# Fitting a helical minibinder to sigma-70

How do you cover a greasy patch when charged side chains line its edges? That is the problem posed by this site on RNA polymerase subunit sigma-70 from Eubacteriales, where Phe93, Trp143 and Phe144 share a surface with arginines, lysines and glutamates. All the structures and outcomes here were computed, and none was measured.

Target: MEDGKIIAMFFERNESALKAVSQKYGGLCYTVSDNILHNAEDSKECVNDTMLKAWNTIPPQKPKSLSAYLAKIARNLALDKYRFYHRKKRSCFTEILEEAEEIFISEDSVEQEAYRKEIVNAINKFLGKLSDKKRRIFLGRYWFCESVSDLAKKYKSSENAVSVTLSRTRRELKDYLRKEGFDIG

Starting binder: MSDEEIEKFIDEKAEALKSGDIDKLFEFVEEFKEKFPDVDYDTFWKALSKSEAGQHFILMLLKRILR

Predicted starting complex, target first:
Amino acid sequence: MEDGKIIAMFFERNESALKAVSQKYGGLCYTVSDNILHNAEDSKECVNDTMLKAWNTIPPQKPKSLSAYLAKIARNLALDKYRFYHRKKRSCFTEILEEAEEIFISEDSVEQEAYRKEIVNAINKFLGKLSDKKRRIFLGRYWFCESVSDLAKKYKSSENAVSVTLSRTRRELKDYLRKEGFDIG
Amino acid sequence: MSDEEIEKFIDEKAEALKSGDIDKLFEFVEEFKEKFPDVDYDTFWKALSKSEAGQHFILMLLKRILR
Repeated sequence: MEDGKIIAMFFERNESALKAVSQKYGGLCYTVSDNILHNAEDSKECVNDTMLKAWNTIPPQKPKSLSAYLAKIARNLALDKYRFYHRKKRSCFTEILEEAEEIFISEDSVEQEAYRKEIVNAINKFLGKLSDKKRRIFLGRYWFCESVSDLAKKYKSSENAVSVTLSRTRRELKDYLRKEGFDIG
Repeated sequence: MSDEEIEKFIDEKAEALKSGDIDKLFEFVEEFKEKFPDVDYDTFWKALSKSEAGQHFILMLLKRILR
């Protein structure tokens, strides 16, 4: 089907245009999306969002090249999804670091391997004293990238209650490790 | 779903867990959540604490949490 006819169907608000444009340009949009996202399910979603965006912008848009217009939409939507993912990744570990007073890059040495095992054993003793709920909130937050909001929802608590639990437990762990003779700085 | 599957997953990711590369650690956590959505964090933590690579992961983040 010619592009001019597809665009005319968009202007007529003929929903059959969505099937026609997807059949003709779905592969192009998928390739553009997948080159950025490298994920089949995300790329398929991006193709669908591209077609919906075109449906909602034609009219009044009258692209001279339908393929270029669709490729631009697909690329922009894929970049937005890519940037959101990478922002989430940085926020995961950055939020953890920003909840501490200072951020340090520590270097491990071979001589610390036995010391490392002793610290992990001490942490396990401490965690064993916590209720299941407190322990899972603490682990979820600091090792498993759960946000305070998600933990509050998961454990049916307020965000403030989760934040208080995290702050108190962090202080208790620090005091416990210091009392056991560990210097975590 | 078994403890052996979790331990195998951790062993397969040992290089990433020892790397100190934040991007690789994030990918490890996200891949765990995707592959083992029904495993609670206590079970996963137990497997991590027994692994040399897991101990690196635990302590690396601990030092940052407590500083």

Below, residues numbered up to 67 belong to the binder, and higher numbers to the target. Each variant was built on, and compared with, the best design so far, called the working design.

## Helix 2 and its neighbours

The first variant combined D23Q, E30T, K33L and Q55F. Asp23, Glu30 and Lys33 had formed salt bridges with Lys89, Lys88 and Glu146, respectively. Lys33 also hydrogen-bonded to the target's backbone, and Gln55 lay against Val120. The result was predicted to bind far more loosely. It could not be placed reliably on the target, so the lost charge pairs were only a possible cause.

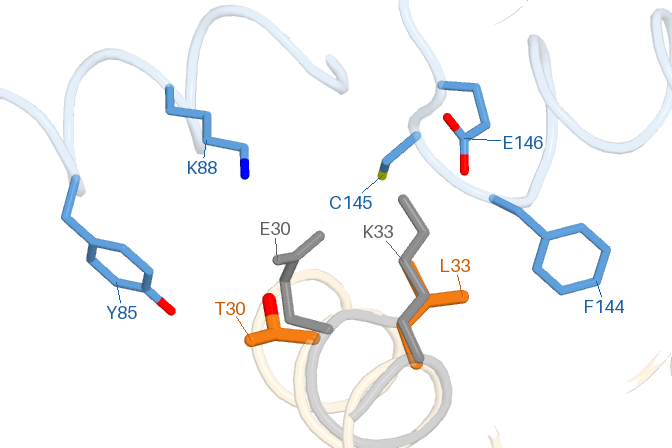
K33L and E30T, overlaid on the earlier pose near Lys88, Phe144 and Glu146, with old side chains gray, new ones orange and target residues blue. Only one of the repeated predictions is pictured each time, with dashes for its possible hydrogen bonds; the text follows the consensus of the predictions, so the two can differ.

Next came I22Q, F26K, Y41N and D42L. Ile22 and Phe26 had touched Phe93, Tyr41 had covered Phe144 and its neighbours, and Asp42 had paired with Arg135 and Arg136. The predicted verdict was improvement, and this became the working design. Gln22 met Leu97, Lys26 met Ser91 and Cys92, and Asn41 kept a hydrogen bond to Glu146. Leu42 rested on the arginines, perhaps exploiting their nonpolar stems, though no single mutation could be credited. The salt bridges from Asp23 and Glu30 vanished, suggesting they were dispensable.

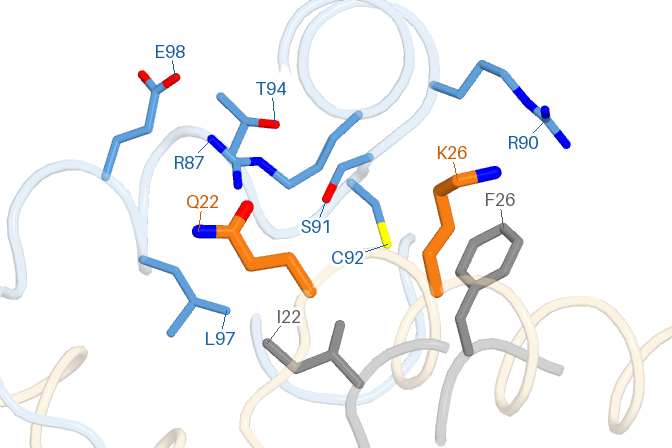
F26K and I22Q beside Ser91, Cys92, Thr94 and Leu97.

S19T and F44K changed a serine that grazed Ile103 and a phenylalanine that leaned on Phe144. They appeared to leave predicted potency about equal, and were not kept. Thr19 made no lasting contact, while Lys44 still touched Phe144, its carbon chain plausibly standing in for the ring.

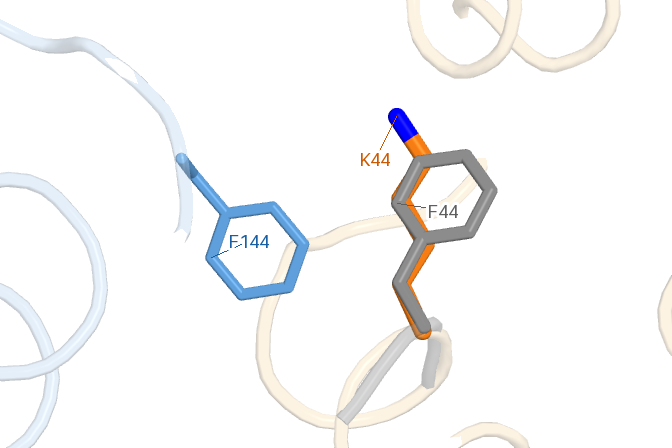
F44K next to Phe144.

## Helix 4 and the surrounding contacts

H56Y and R64E replaced a histidine hydrogen-bonded to Asp108 and Arg116, and an arginine lying on Ile96 and Ala100. From what the model said, they likely had little effect on binding. Tyr56 stayed against Arg116 and Glu64 only brushed Leu97, so the original contacts seemed to contribute little.

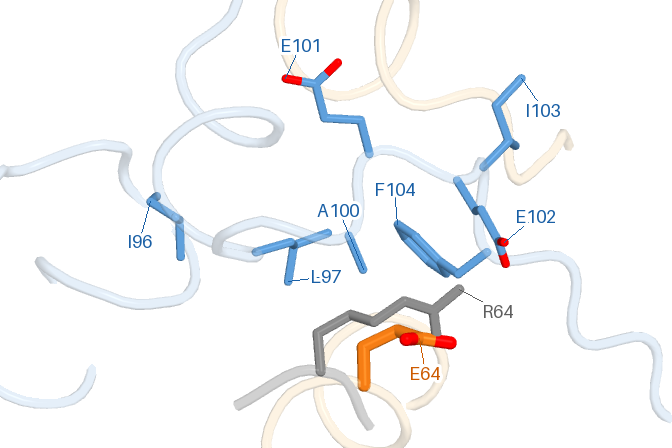
R64E near Ile96, Leu97 and Ala100.

K18Q altered a lysine paired with Asp108, and F57N a ring nestled against Phe93 and Trp143. This variant showed a loss of predicted affinity. Gln18 had no stable partner, Asn57 scarcely reached Trp143, and the binder shifted, taking Leu25 and Val29 off Phe93. A small polar amide probably suited this aromatic patch poorly, although the missing salt bridge may also have mattered.

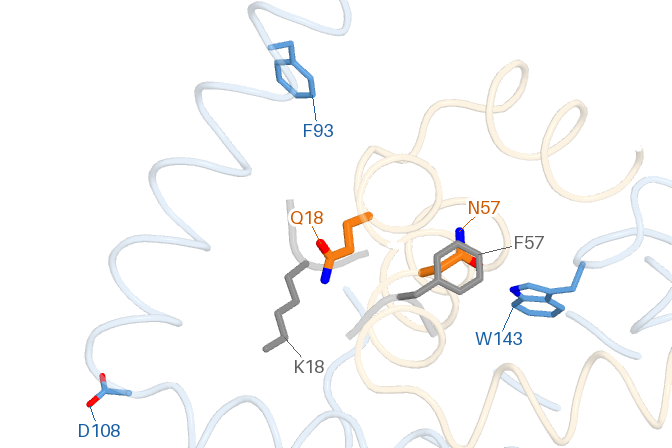
F57N and K18Q with Phe93, Trp143 and Asp108.

F57I revisited that ring, together with R64S at the arginine on Ile96 and Ala100. Modelled in complex, this was seemingly a far weaker binder. Ile57 hardly reached Phe93 or Trp143, and Ser64 made no sustained contact. Since glutamate had been tolerated at 64, position 57 was the likelier cause: a branched hydrophobe may lack the ring's reach.

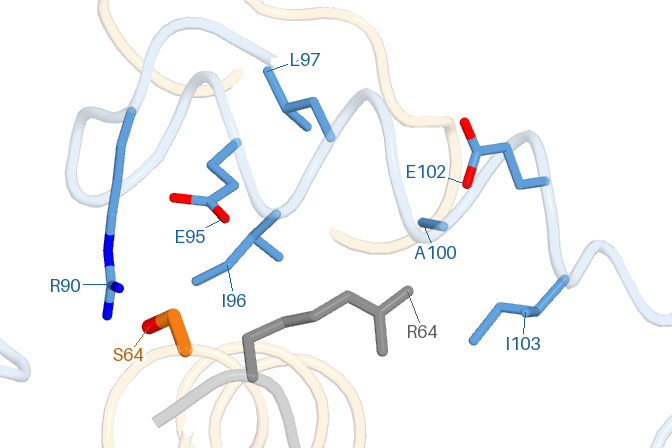
R64S near Ile96, Leu97 and Ala100.

Q22Y, K33T, Q55L and L66M were evaluated together. Gln22 had touched Leu97, Lys33 had held Glu146 and the Phe144 backbone, Gln55 had met Lys117 and Val120, and Leu66 had sat among Arg170, Leu173, Lys174 and Ile184. Predicted binding was far looser, with no trustworthy placement. Like the first variant, this one replaced Lys33 and Gln55, which cast suspicion on those positions without isolating either.

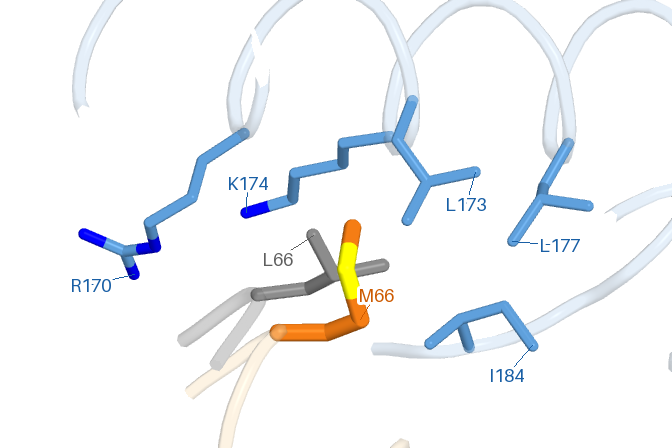
L66M among Arg170, Leu173, Lys174 and Ile184.

## The central surface, from Arg116 to Trp143

D40N and L42F changed the aspartate paired with Arg136 and the leucine on Arg135 and Arg136. The predicted verdict was impairment. Asn40 lost the pairing, and Phe42 reached toward Leu127 and Leu139, while Trp45 and Ser49 lost their hydrogen bonds to Asn124. The missing charge or a bulky ring disturbing its neighbours could each have been responsible.

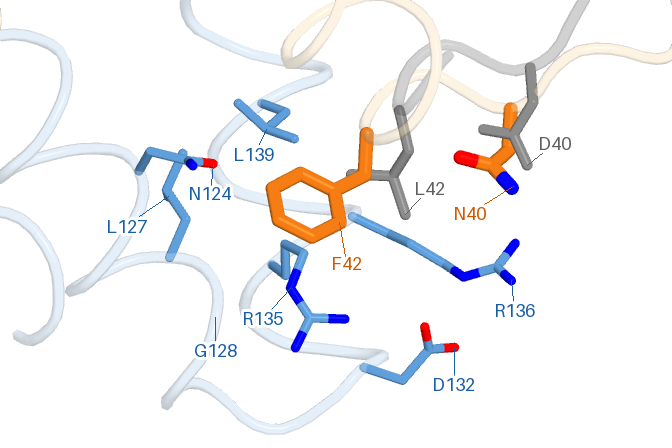
L42F and D40N near Leu127, Arg135, Arg136 and Leu139.

L59I and L62A altered one leucine on Arg116, Ile119 and Val120, and another on Ile123, Trp143 and Ile184. The pair appeared to make the binder more potent in the prediction, and both entered the working design. Ile59 kept the same partners, Ala62 barely reached its own, and Gln55 gained a hydrogen bond to Arg116. Less bulk may have let the helix settle more comfortably, but the mutations were never separated.

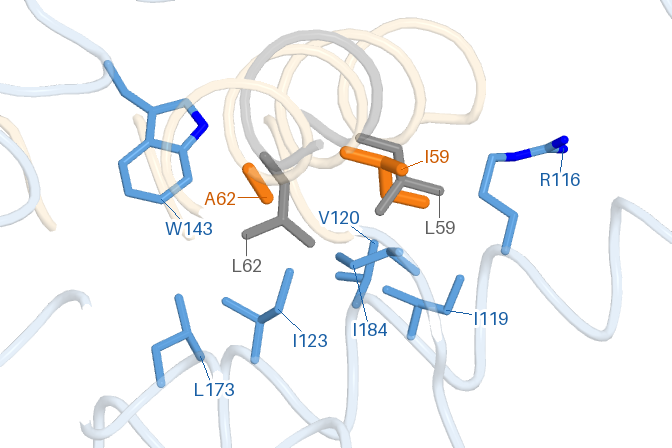
L59I and L62A facing Arg116, Val120, Ile123 and Trp143.

W45F changed a tryptophan that hydrogen-bonded to Asn124 and covered Leu127, Leu139, Trp143 and Phe144. Its companion, L61K, changed a leucine against Phe93, Ile96, Leu97 and Trp143. According to the model, they likely diminished binding. Phe45 kept the packing but could not donate the hydrogen bond, Lys61 retained only Trp143, and the binder moved. Either the lost bond or a charge in a greasy patch could explain this.

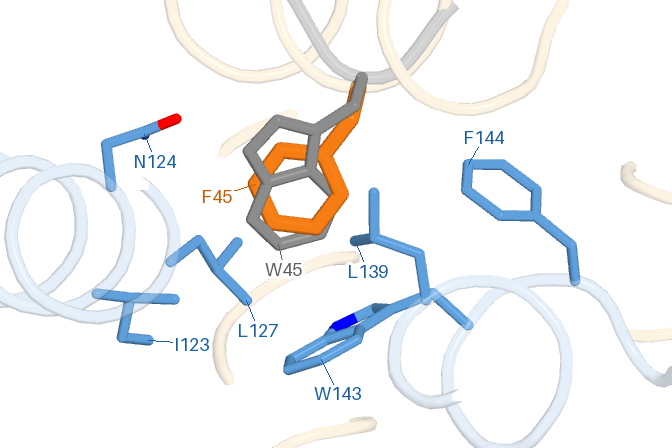
W45F among Asn124, Leu127, Leu139, Trp143 and Phe144.

## Helices 1 and 2

E15D and E27A changed glutamates with no persistent target contact. The variant showed essentially no change in predicted affinity and was not kept. Neither replacement found a partner, as might be expected away from the interface.

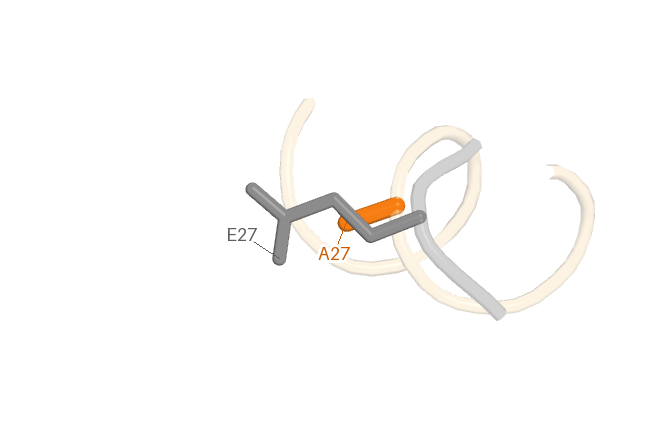
E27A, with no target residue near enough to draw.

## Around Phe144 and the ends of the site

F44L and I58V shrank the residues on Phe144 and Val120, respectively; Ile58 also made a backbone hydrogen bond to Trp143. The modelled variant was seemingly a weaker binder. Both replacements kept those contacts, but Gln55 left Arg116 and Lys33 lost its bond to the Phe144 backbone. Because lysine had been tolerated at 44, the trimmed side chain at 58 was a tentative suspect.

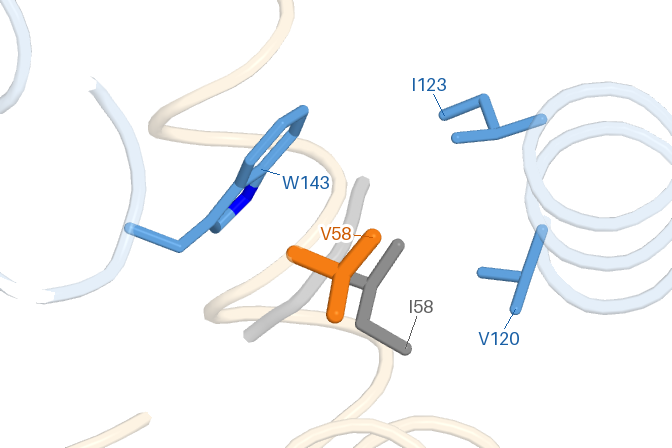
I58V beside Val120, Ile123 and Trp143.

Q22I and N41Y restored starting residues. Gln22 was by now hydrogen-bonding to Ser91, Thr94 and the Leu97 backbone, while Asn41 touched Phe144 and bonded to Glu146. The result was predicted to bind about as tightly, so the working design stood. Ile22 returned to Phe93, and Tyr41 kept the Glu146 bond. This hinted that the earlier gain owed more to F26K or D42L.

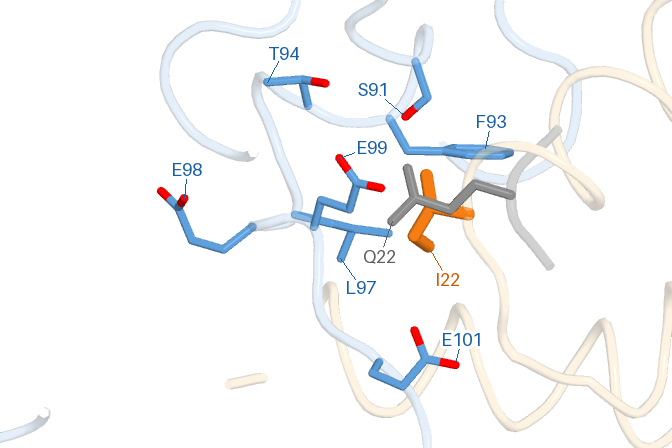
Q22I near Ser91, Phe93, Thr94 and Leu97.

K18R, D40S, F57Y and R67Y came as a group. Lys18 had skimmed Ile105, Phe57 had touched Trp143, and Asp40 and Arg67 had paired with Arg136 and Glu99, respectively. The prediction was impaired binding. Arg18 had no steady partner, Tyr57 touched Phe93 and bonded to the Trp143 backbone, and Tyr67 moved to Lys174 and Ile184. The salt bridges from 40 and 67 were gone, plausibly outweighing the new contacts.

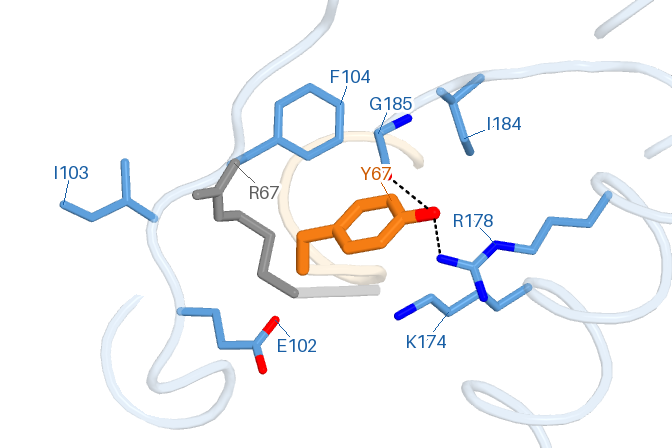
R67Y near Lys174, Ile184 and Gly185.

N41D charged the asparagine bonded to Glu146, while L66H replaced the leucine on Leu173, Lys174 and Ile184. Together they appeared to lower predicted potency. Asp41 paired with Lys154 but sat near the like charge of Glu146, His66 lost Leu173 and a backbone bond to Lys174, and the binder shifted. Repulsion, poorer nonpolar packing or both may have contributed.

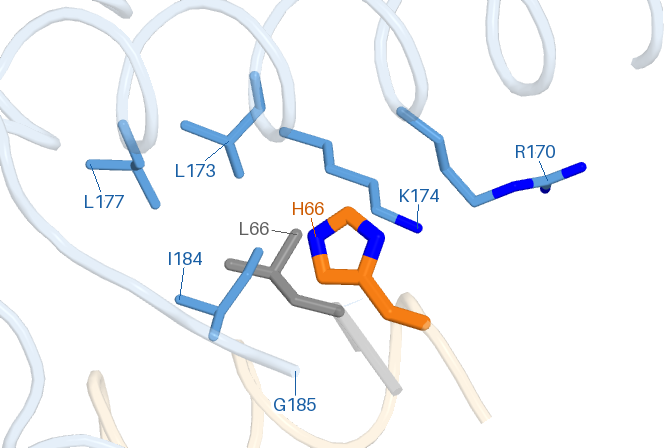
L66H among Leu173, Lys174 and Ile184.

N41E changed the same asparagine, and I65M an isoleucine against Tyr142, Trp143 and Arg170. By the model's account, they likely made little difference to binding, and they were not kept. In a shifted pose, Glu41 also lay near Glu146, but reached Arg136, Lys154 and Tyr155, while Met65 added Phe138 and Leu173. These gains may have offset the repulsion and the contacts lost along helix 2.

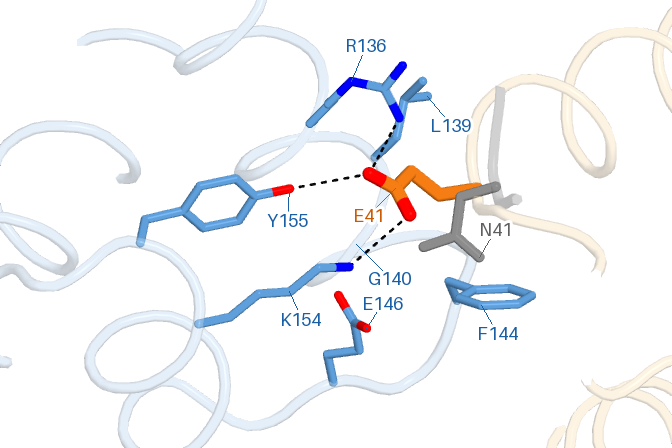
N41E among Arg136, Glu146, Lys154 and Tyr155.

## What the target wants

The best design carried I22Q, F26K, Y41N, D42L, L59I and L62A. It was predicted to bind better than the start, with a confidently modelled interface.

Final binder: MSDEEIEKFIDEKAEALKSGDQDKLKEFVEEFKEKFPDVDNLTFWKALSKSEAGQHFIIMLAKRILR

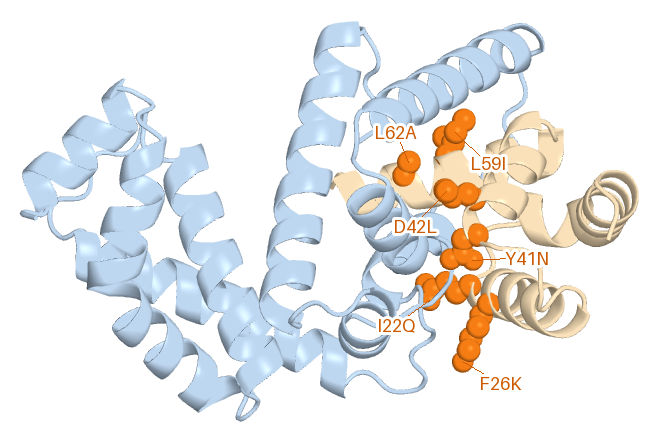
The final complex, with the target pale blue, the binder pale orange and side chains that differ from the start as orange spheres.

Mutations always came in groups, so advice on single positions is inference. The predictions favored a nonpolar core around the target's Phe93, Trp143 and Phe144: phenylalanine at binder position 57, isoleucine at 58, leucine at 61, and tryptophan at 45, where it could also bond to Asn124. Nearby, they favored leucine at 42 and 66, and isoleucine at 59 paired with a small alanine at 62.

At the edges, they favored Lys33 facing Glu146, Asp40 facing Arg136, and Gln55 facing Arg116. Positions 15, 19, 22, 27 and 56 looked permissive, while 41, 44, 64 and 65 accepted some substitutions. The changes to avoid, on these predictions, were removing the ring at 57, putting charge at 61, adding bulk at 42, and giving up the polar side chains at 33, 40 and 55 that made those edge contacts.